# Shaping a minibinder against a DinB-like protein

The target is a DinB-like domain-containing protein from Deinococcus.

Target sequence: MSVLKSFLMGGQGMASVDRILADLTLEGATRRFEGLPYTVYDLIWHIELCQNLLLQGLAEEQSEIRFPPASEQWPQNQPDEEAFEDLISRVRAGVYEASELAGDPEDLSERDREILEDIAAHNAYHWGQVVVLRRLLGSWPGKEQGA

Starting minibinder: MSLALKAWKLFRRAIDDPSKTPEEVYREIEDRLDEFPEAARDALRELAREVLEALRRGKRDLREYYSKPYEILRAAQ

Here is the predicted structure of the unmutated complex.
């Protein structure tokens, strides 16, 4: 497994994405803590948005990938159960999509590799925030298992 | 760029374009199938027809159609 694929999937030096998403409920994902700006749901929604825009940019071969203003990079509405389950499915599928492309790093142009590296780094930063929040919720799978 | 990556880019770019009708998506893919080995063309064309049908039905989750072109071409190497 390439280093880039490993960072996208997690499991080396950080929890795997499959573990981070395991057993997450809508109630836990939308719980807000005083003084914290984003819920678990907000963070996952943000990961999915940015990951998808970067994958679209990778496919379009344009020199510039355009992101919406920062205020529009976060959810505007509260999810129902269907929207939440759809989001979890979409973010997981996007991680797998990026990971598949990263499996042969010598096939990638410098541009394509840099886009996948952007996905990996941005995702990892926010996955760390998700794990911290899940620990605060008491919903991190398996007490005292892994960091 | 490998043919697998090229196929992934073709399908995802065509499907993601909000200005295209389902028929325009199919035509864009079909018009470029000659850029791929003859052995892969029937599988890619069949997949493009599945995309057309999914888009006509208003299927919202199209992500399976992004990975399949890549897998078809990787298997042909």

All structures and binding outcomes here are computed predictions, not measurements.

## Helix 1 and the residues around it

The first variant combines L5R and D16L in the binder's helix 1, and its predicted affinity is much lower. L5 only grazes the target, whereas R5 lies against target L101 and D107 and forms a salt bridge with D112. Binder K9 loses its own bridge to D112, so the arginine may simply take over a partner already in use. L16 rests on target Q56 as D16 does, and neither swap can be blamed alone.

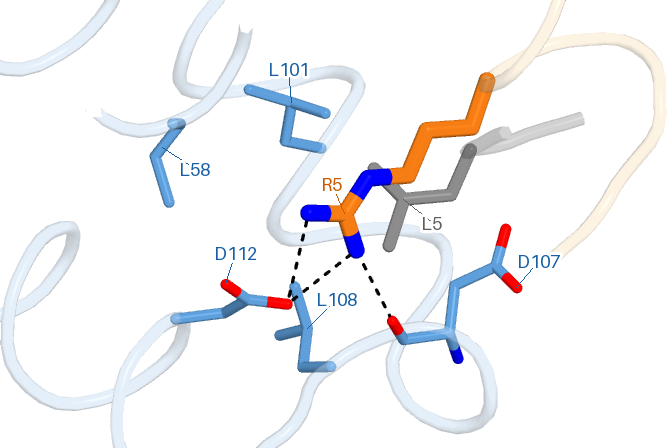
Binder swap L5R near target L58, L101, D107, L108 and D112, with the old side chain in gray, the new one in orange and target residues in blue. The close-ups each come from a single predicted structure, whose polar contacts are dashed; some don't hold up in repeat predictions, and the text doesn't count them.

R74M, in helix 4, leaves predicted affinity essentially unchanged. Neither arginine nor methionine holds a steady contact with the target, and the starting design remains the current lead.

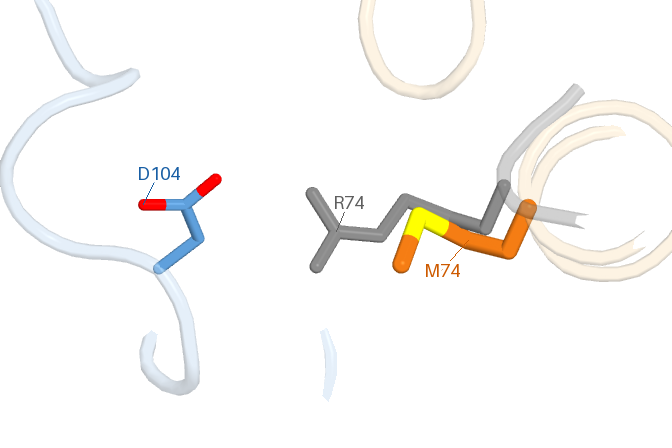
Binder swap R74M, shown with target D104.

Pairing L5Y with R12H has a strongly negative predicted effect, and the variant cannot be placed reliably on the target. In the current lead, R12 hydrogen-bonds to target N52, lies against A59 and forms a salt bridge with E97. Histidine is shorter and mostly uncharged, so it probably cannot do the same, though the bulky tyrosine may also contribute.

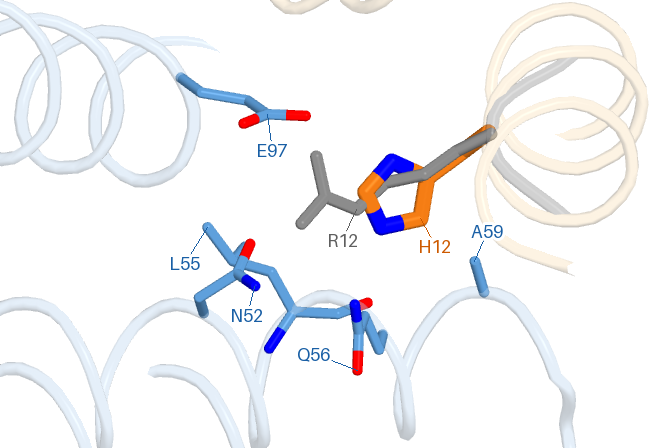
Binder swap R12H, overlaid on the earlier design's pose, with target N52, L55, Q56, A59 and E97.

With K9R and E71R together, predicted affinity stays about level. R9 keeps the salt bridge to target D112, adds one to E61 and hydrogen-bonds to the L58 backbone. In helix 4, R71 turns a repulsion with target E100 into a salt bridge. These attractive-looking contacts bring no net gain, and the pair is not kept.

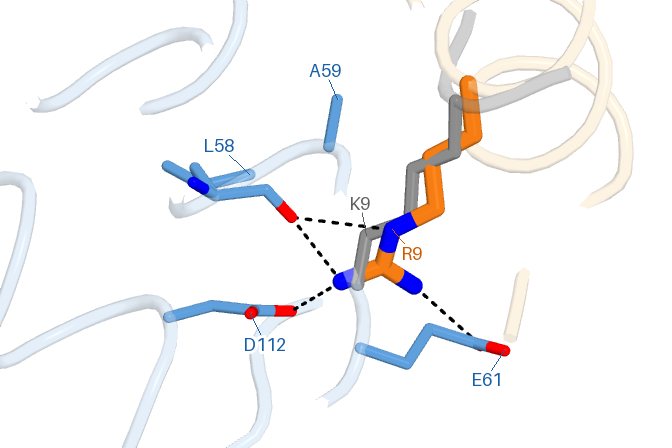
Binder swap K9R among target L58, A59, E61 and D112.

S2F sharply lowers predicted affinity and leaves the binding mode uncertain. In the binder's N-terminal loop, S2 hydrogen-bonds to target D107 through both backbone and side chain. Phenylalanine has no hydroxyl and puts a large nonpolar ring beside a carboxylate, which plausibly unseats this end of the binder.

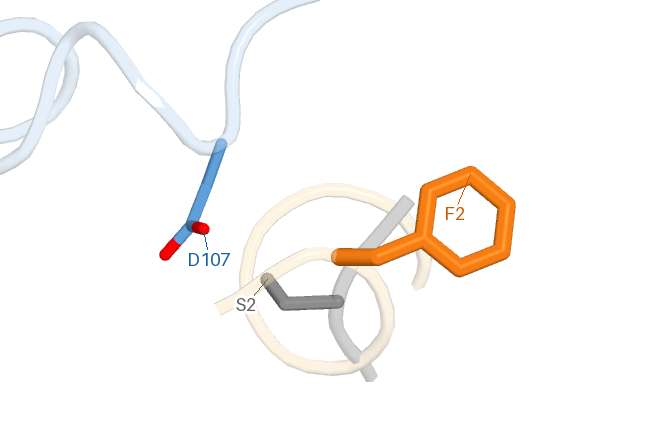
Binder swap S2F beside target D107.

On its own, K9R has a negative predicted effect. R9 again bridges to target E61 and D112, but binder S2 loses its backbone bond to D107, W8 leaves target L55, and D16 leaves Q56. The larger side chain may gain its contacts by shifting the helix. Since the earlier pair was neutral, E71R may have offset this cost.

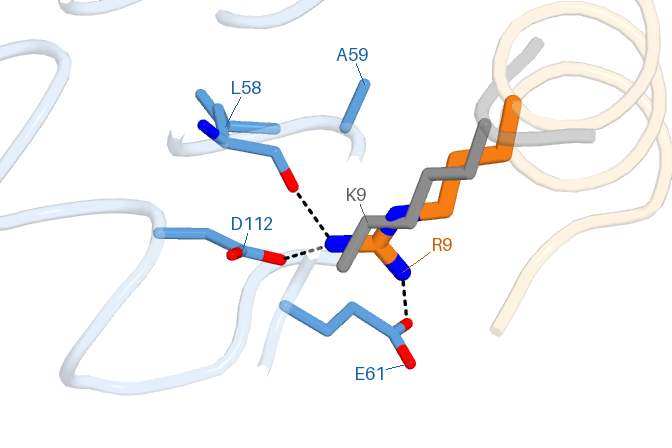
Binder swap K9R, made alone, with target L58, A59, E61 and D112.

Predicted affinity is much lower for R12K, although the charge is preserved. K12 lies along target L55, Q56 and A59 but makes neither the hydrogen bond to N52 nor the salt bridge with E97. The site appears to need arginine's reach and its broad guanidinium group, which can engage both partners at once.

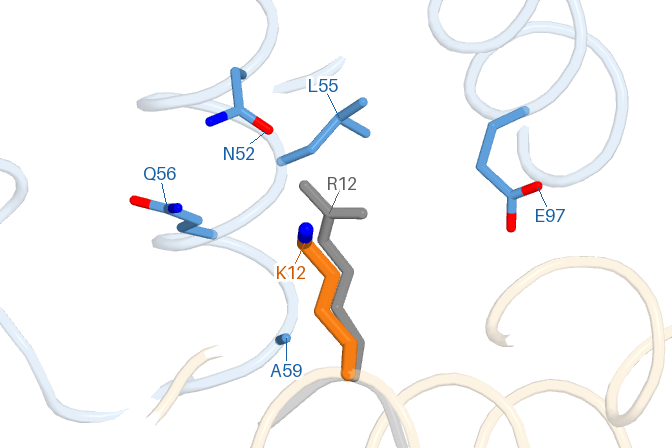
Binder swap R12K with target N52, L55, Q56, A59 and E97.

## Helix 4 and the facing helix 1

Y66F and R74K, both in helix 4, together raise predicted affinity, and this variant becomes the current lead. F66 rests against target E97 just as the tyrosine does, and K74, like R74, has no lasting contact. Shedding a hydroxyl that makes no bond to the target could reduce the cost of burying the ring. The contacts do not explain the gain, however, and neither swap is tested alone.

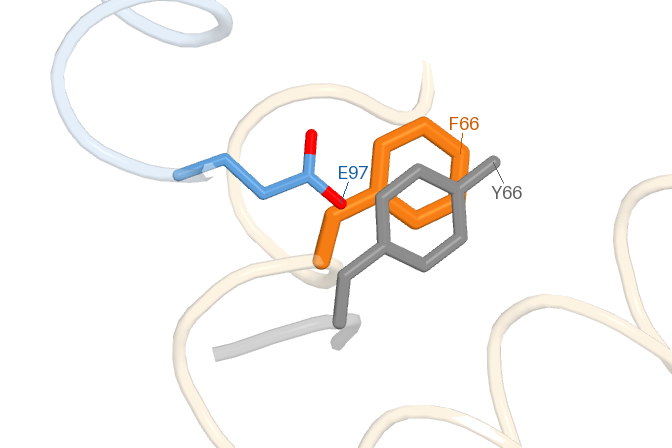
Binder swap Y66F beside target E97.

The predicted effect of K9R with R63Y is strongly negative, with no dependable placement of the binder. In the current lead, R63 in helix 4 forms a salt bridge with target D86, hydrogen-bonds to S89 and touches A93. Tyrosine removes that charge and adds a rigid ring. K9R has already been unfavorable alone, so the loss cannot be assigned to R63Y.

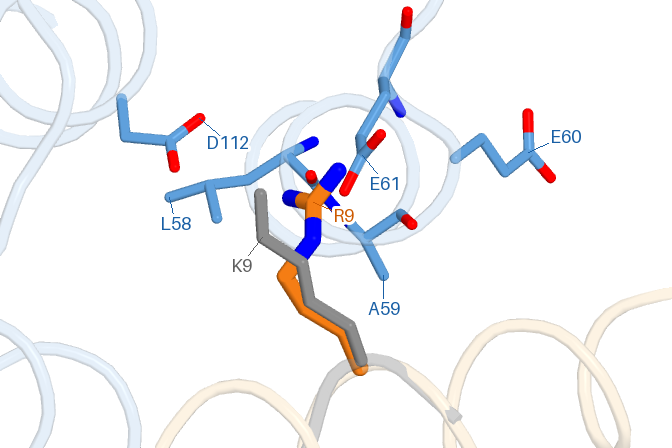
Binder swap K9R, overlaid on the earlier design's pose, with target L58, A59, E60, E61 and D112.

L5F gives a lower predicted affinity. The ring reaches target L58, L101, L108 and D112, where leucine makes only glancing contact. Meanwhile binder W8 loses target L55, and K9 loses its bridge to D112. As with R5, a larger residue here seems to make contacts at its neighbors' expense.

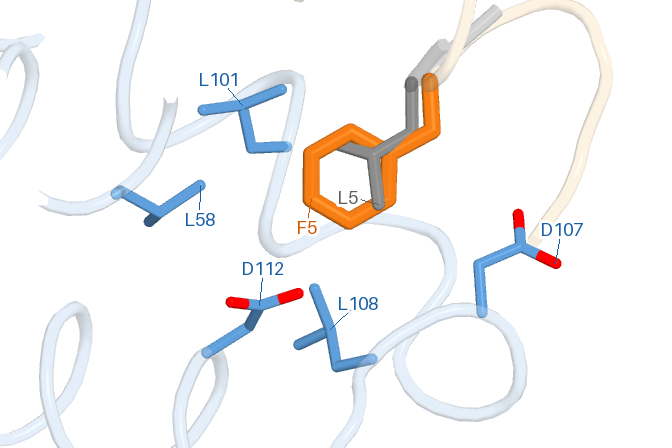
Binder swap L5F among target L58, L101, D107, L108 and D112.

With K9H, predicted affinity falls steeply and no clear binding mode emerges. The current lead's K9 runs past target L58 and A59 to form salt bridges with E61 and D112. A short, largely neutral histidine is probably a poor partner for these acids. Together with K9R, this suggests that both charge and a slender shape matter.

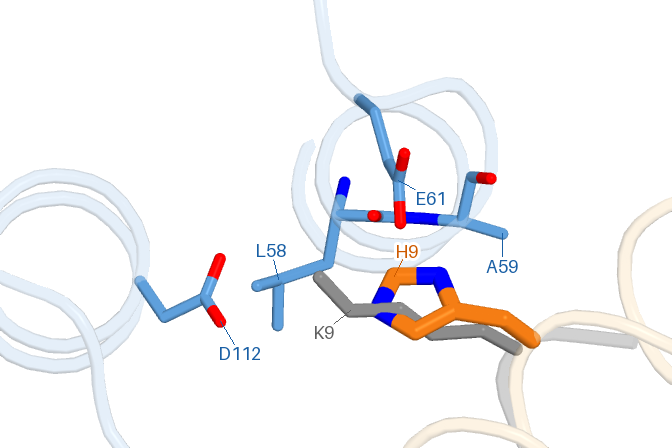
Binder swap K9H with target L58, A59, E61 and D112.

A variant carrying L5I and R12A also has a much lower predicted affinity, and its position on the target is unresolved. Alanine cannot replace the bonds from R12 to target N52 and E97, a likely cause given the R12K result. Isoleucine changes the branching of a lightly engaged side chain, and its share is unknown.

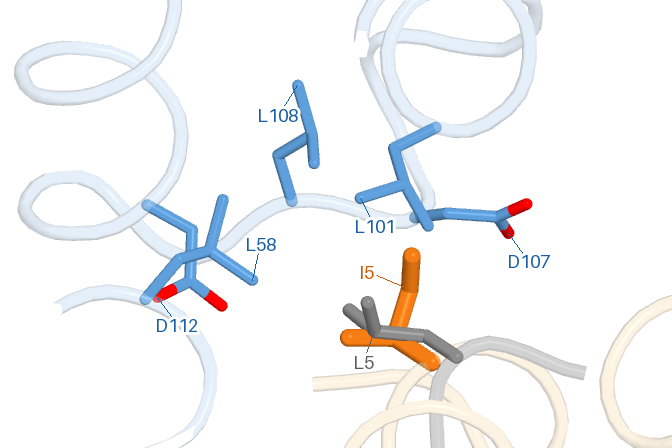
Binder swap L5I near target L58, L101, D107, L108 and D112.

Two aromatic swaps in helix 1, R13Y and D16F, have a large negative predicted effect. Y13 still touches target E60 but lacks the arginine's hydrogen bond to the A59 backbone, while F16 stays against Q56. The rings may suit this polar, acidic edge poorly, though their effects cannot be separated.

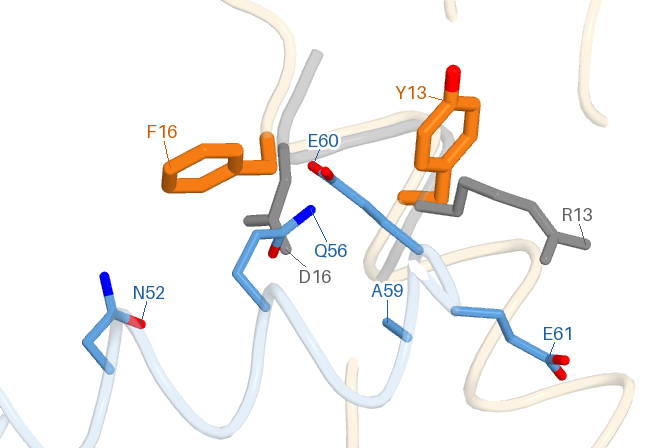
Binder swaps R13Y and D16F with target N52, Q56, A59, E60 and E61.

## The loop before helix 4 and nearby contacts

For D61N, in the binder loop preceding helix 4, the predicted effect is positive. D61 sits close to target D86, one negative charge beside another. Asparagine is nearly the same size but neutral and able to donate hydrogen bonds, and N61 bonds to target D86 and S89 while resting against R90. Farther along, binder Y70 gains a hydrogen bond to target D104. Replacing repulsion with hydrogen bonding is the likely benefit, and this variant becomes the current lead.

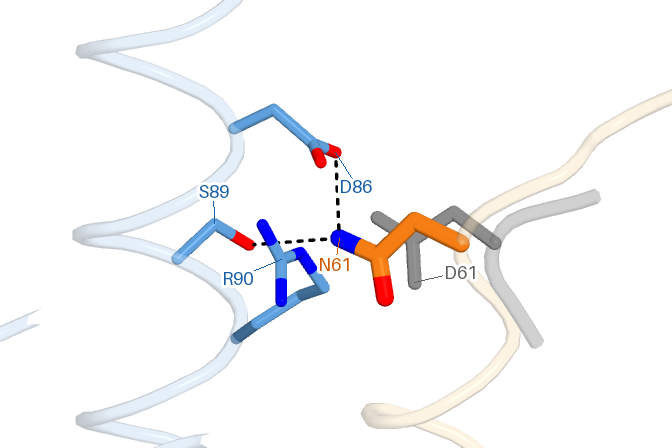
Binder swap D61N with target D86, S89 and R90.

L62M with R63S makes little difference to predicted affinity and is not adopted. Loop position 62 has no stable target contact with either side chain. R63 now forms a salt bridge with target E48 and touches N52, but also lies near the like charge of R90. Serine retains only the contact with R90, so the lost attraction and relieved repulsion may roughly cancel.

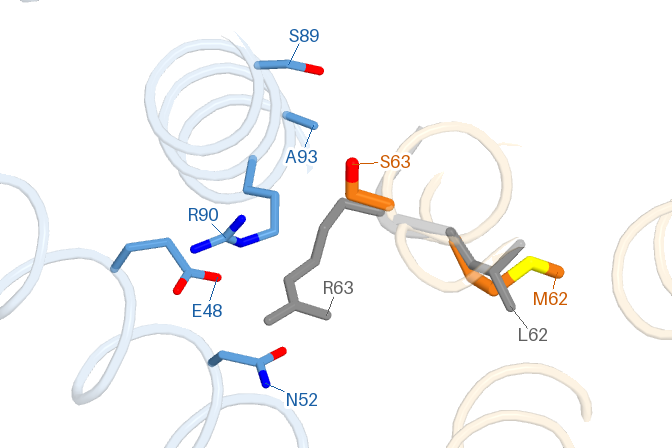
Binder swaps R63S and L62M with target E48, N52, S89, R90 and A93.

Predicted affinity is far lower with D16E and Y70E. E16 hydrogen-bonds to target Q56 but approaches the negative E60. In helix 4, E70 still touches target E100 and L101 and bonds to the L101 backbone, but the tyrosine ring and its bond to D104 are gone. Both swaps put a carboxylate near target acids, and either could be responsible.

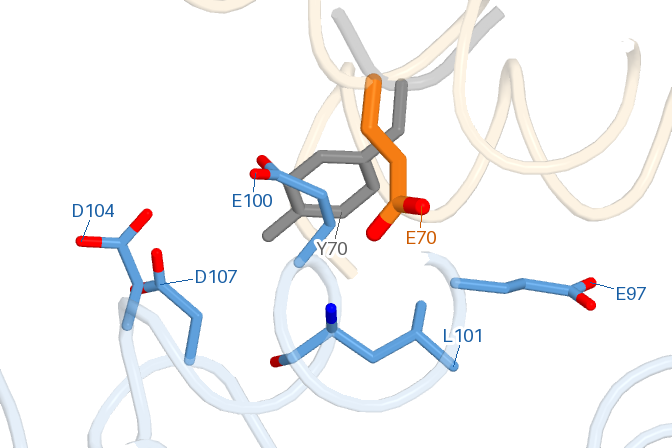
Binder swap Y70E with target E97, E100, L101, D104 and D107.

Taken alone, R63S is about neutral in its predicted effect. Again the bridge to target E48 disappears along with the repulsion from R90. The arginine therefore seems dispensable in this setting, although without a gain the current lead keeps it.

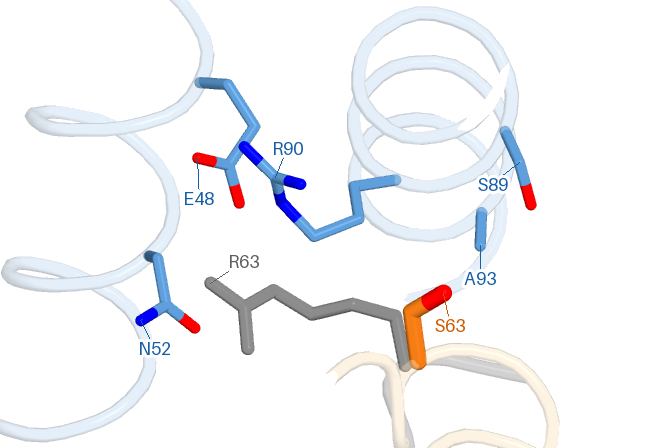
Binder swap R63S, made alone, with target E48, N52, S89, R90 and A93.

S67A, in helix 4, produces no appreciable change in predicted affinity. Alanine sits against target Y96 and E97 as serine does, suggesting that the hydroxyl adds little. The swap is not carried forward.

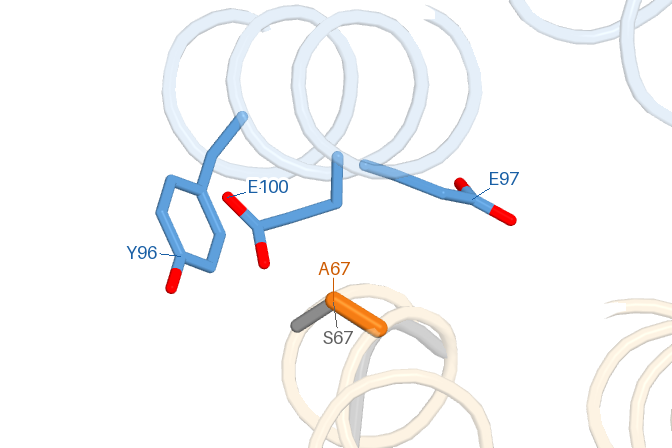
Binder swap S67A with target Y96, E97 and E100.

## What the target asks of a binder

The best design carries D61N, Y66F and R74K, and its predicted affinity is much higher than that of the starting design.

Final minibinder: MSLALKAWKLFRRAIDDPSKTPEEVYREIEDRLDEFPEAARDALRELAREVLEALRRGKRNLREYFSKPYEILKAAQ

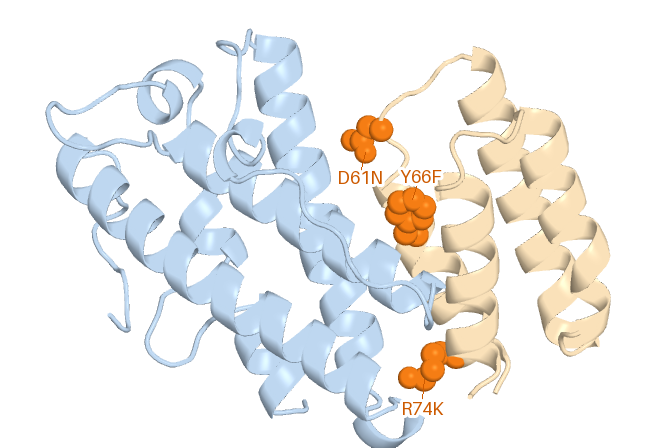
The final complex, with the target in pale blue, the binder in pale orange and the side chains that differ from the start as orange spheres.

On helix 1, the predictions favor arginine at binder position 12, linking target N52 and E97, and lysine at 9, beside the acidic E61 and D112. Just before the helix, they favor a small hydrogen-bonding serine at 2, facing target D107. Binder W8 covers target L55, L58, A59 and L101 and bonds to E97; it looks central, but no variant tests it. Leucine at 5 is preferred to the larger phenylalanine.

Across the rest of the interface, the predictions favor a neutral hydrogen-bond donor at binder position 61, next to target D86 and S89. They also support F66 and K74 as a pair, with K74 bridging to target D104 in the final model. Binder R13, D16 and Y70 are worth keeping, on the weaker evidence of paired swaps, while positions 62, 63 and 67 tolerate modest substitutions.

The predictions argue against placing acids beside this target's many carboxylates, adding bulk at binder positions 2 and 5, or assuming that lysine and arginine are interchangeable at 9 and 12. They give little reward for a new contact that comes at the cost of established ones.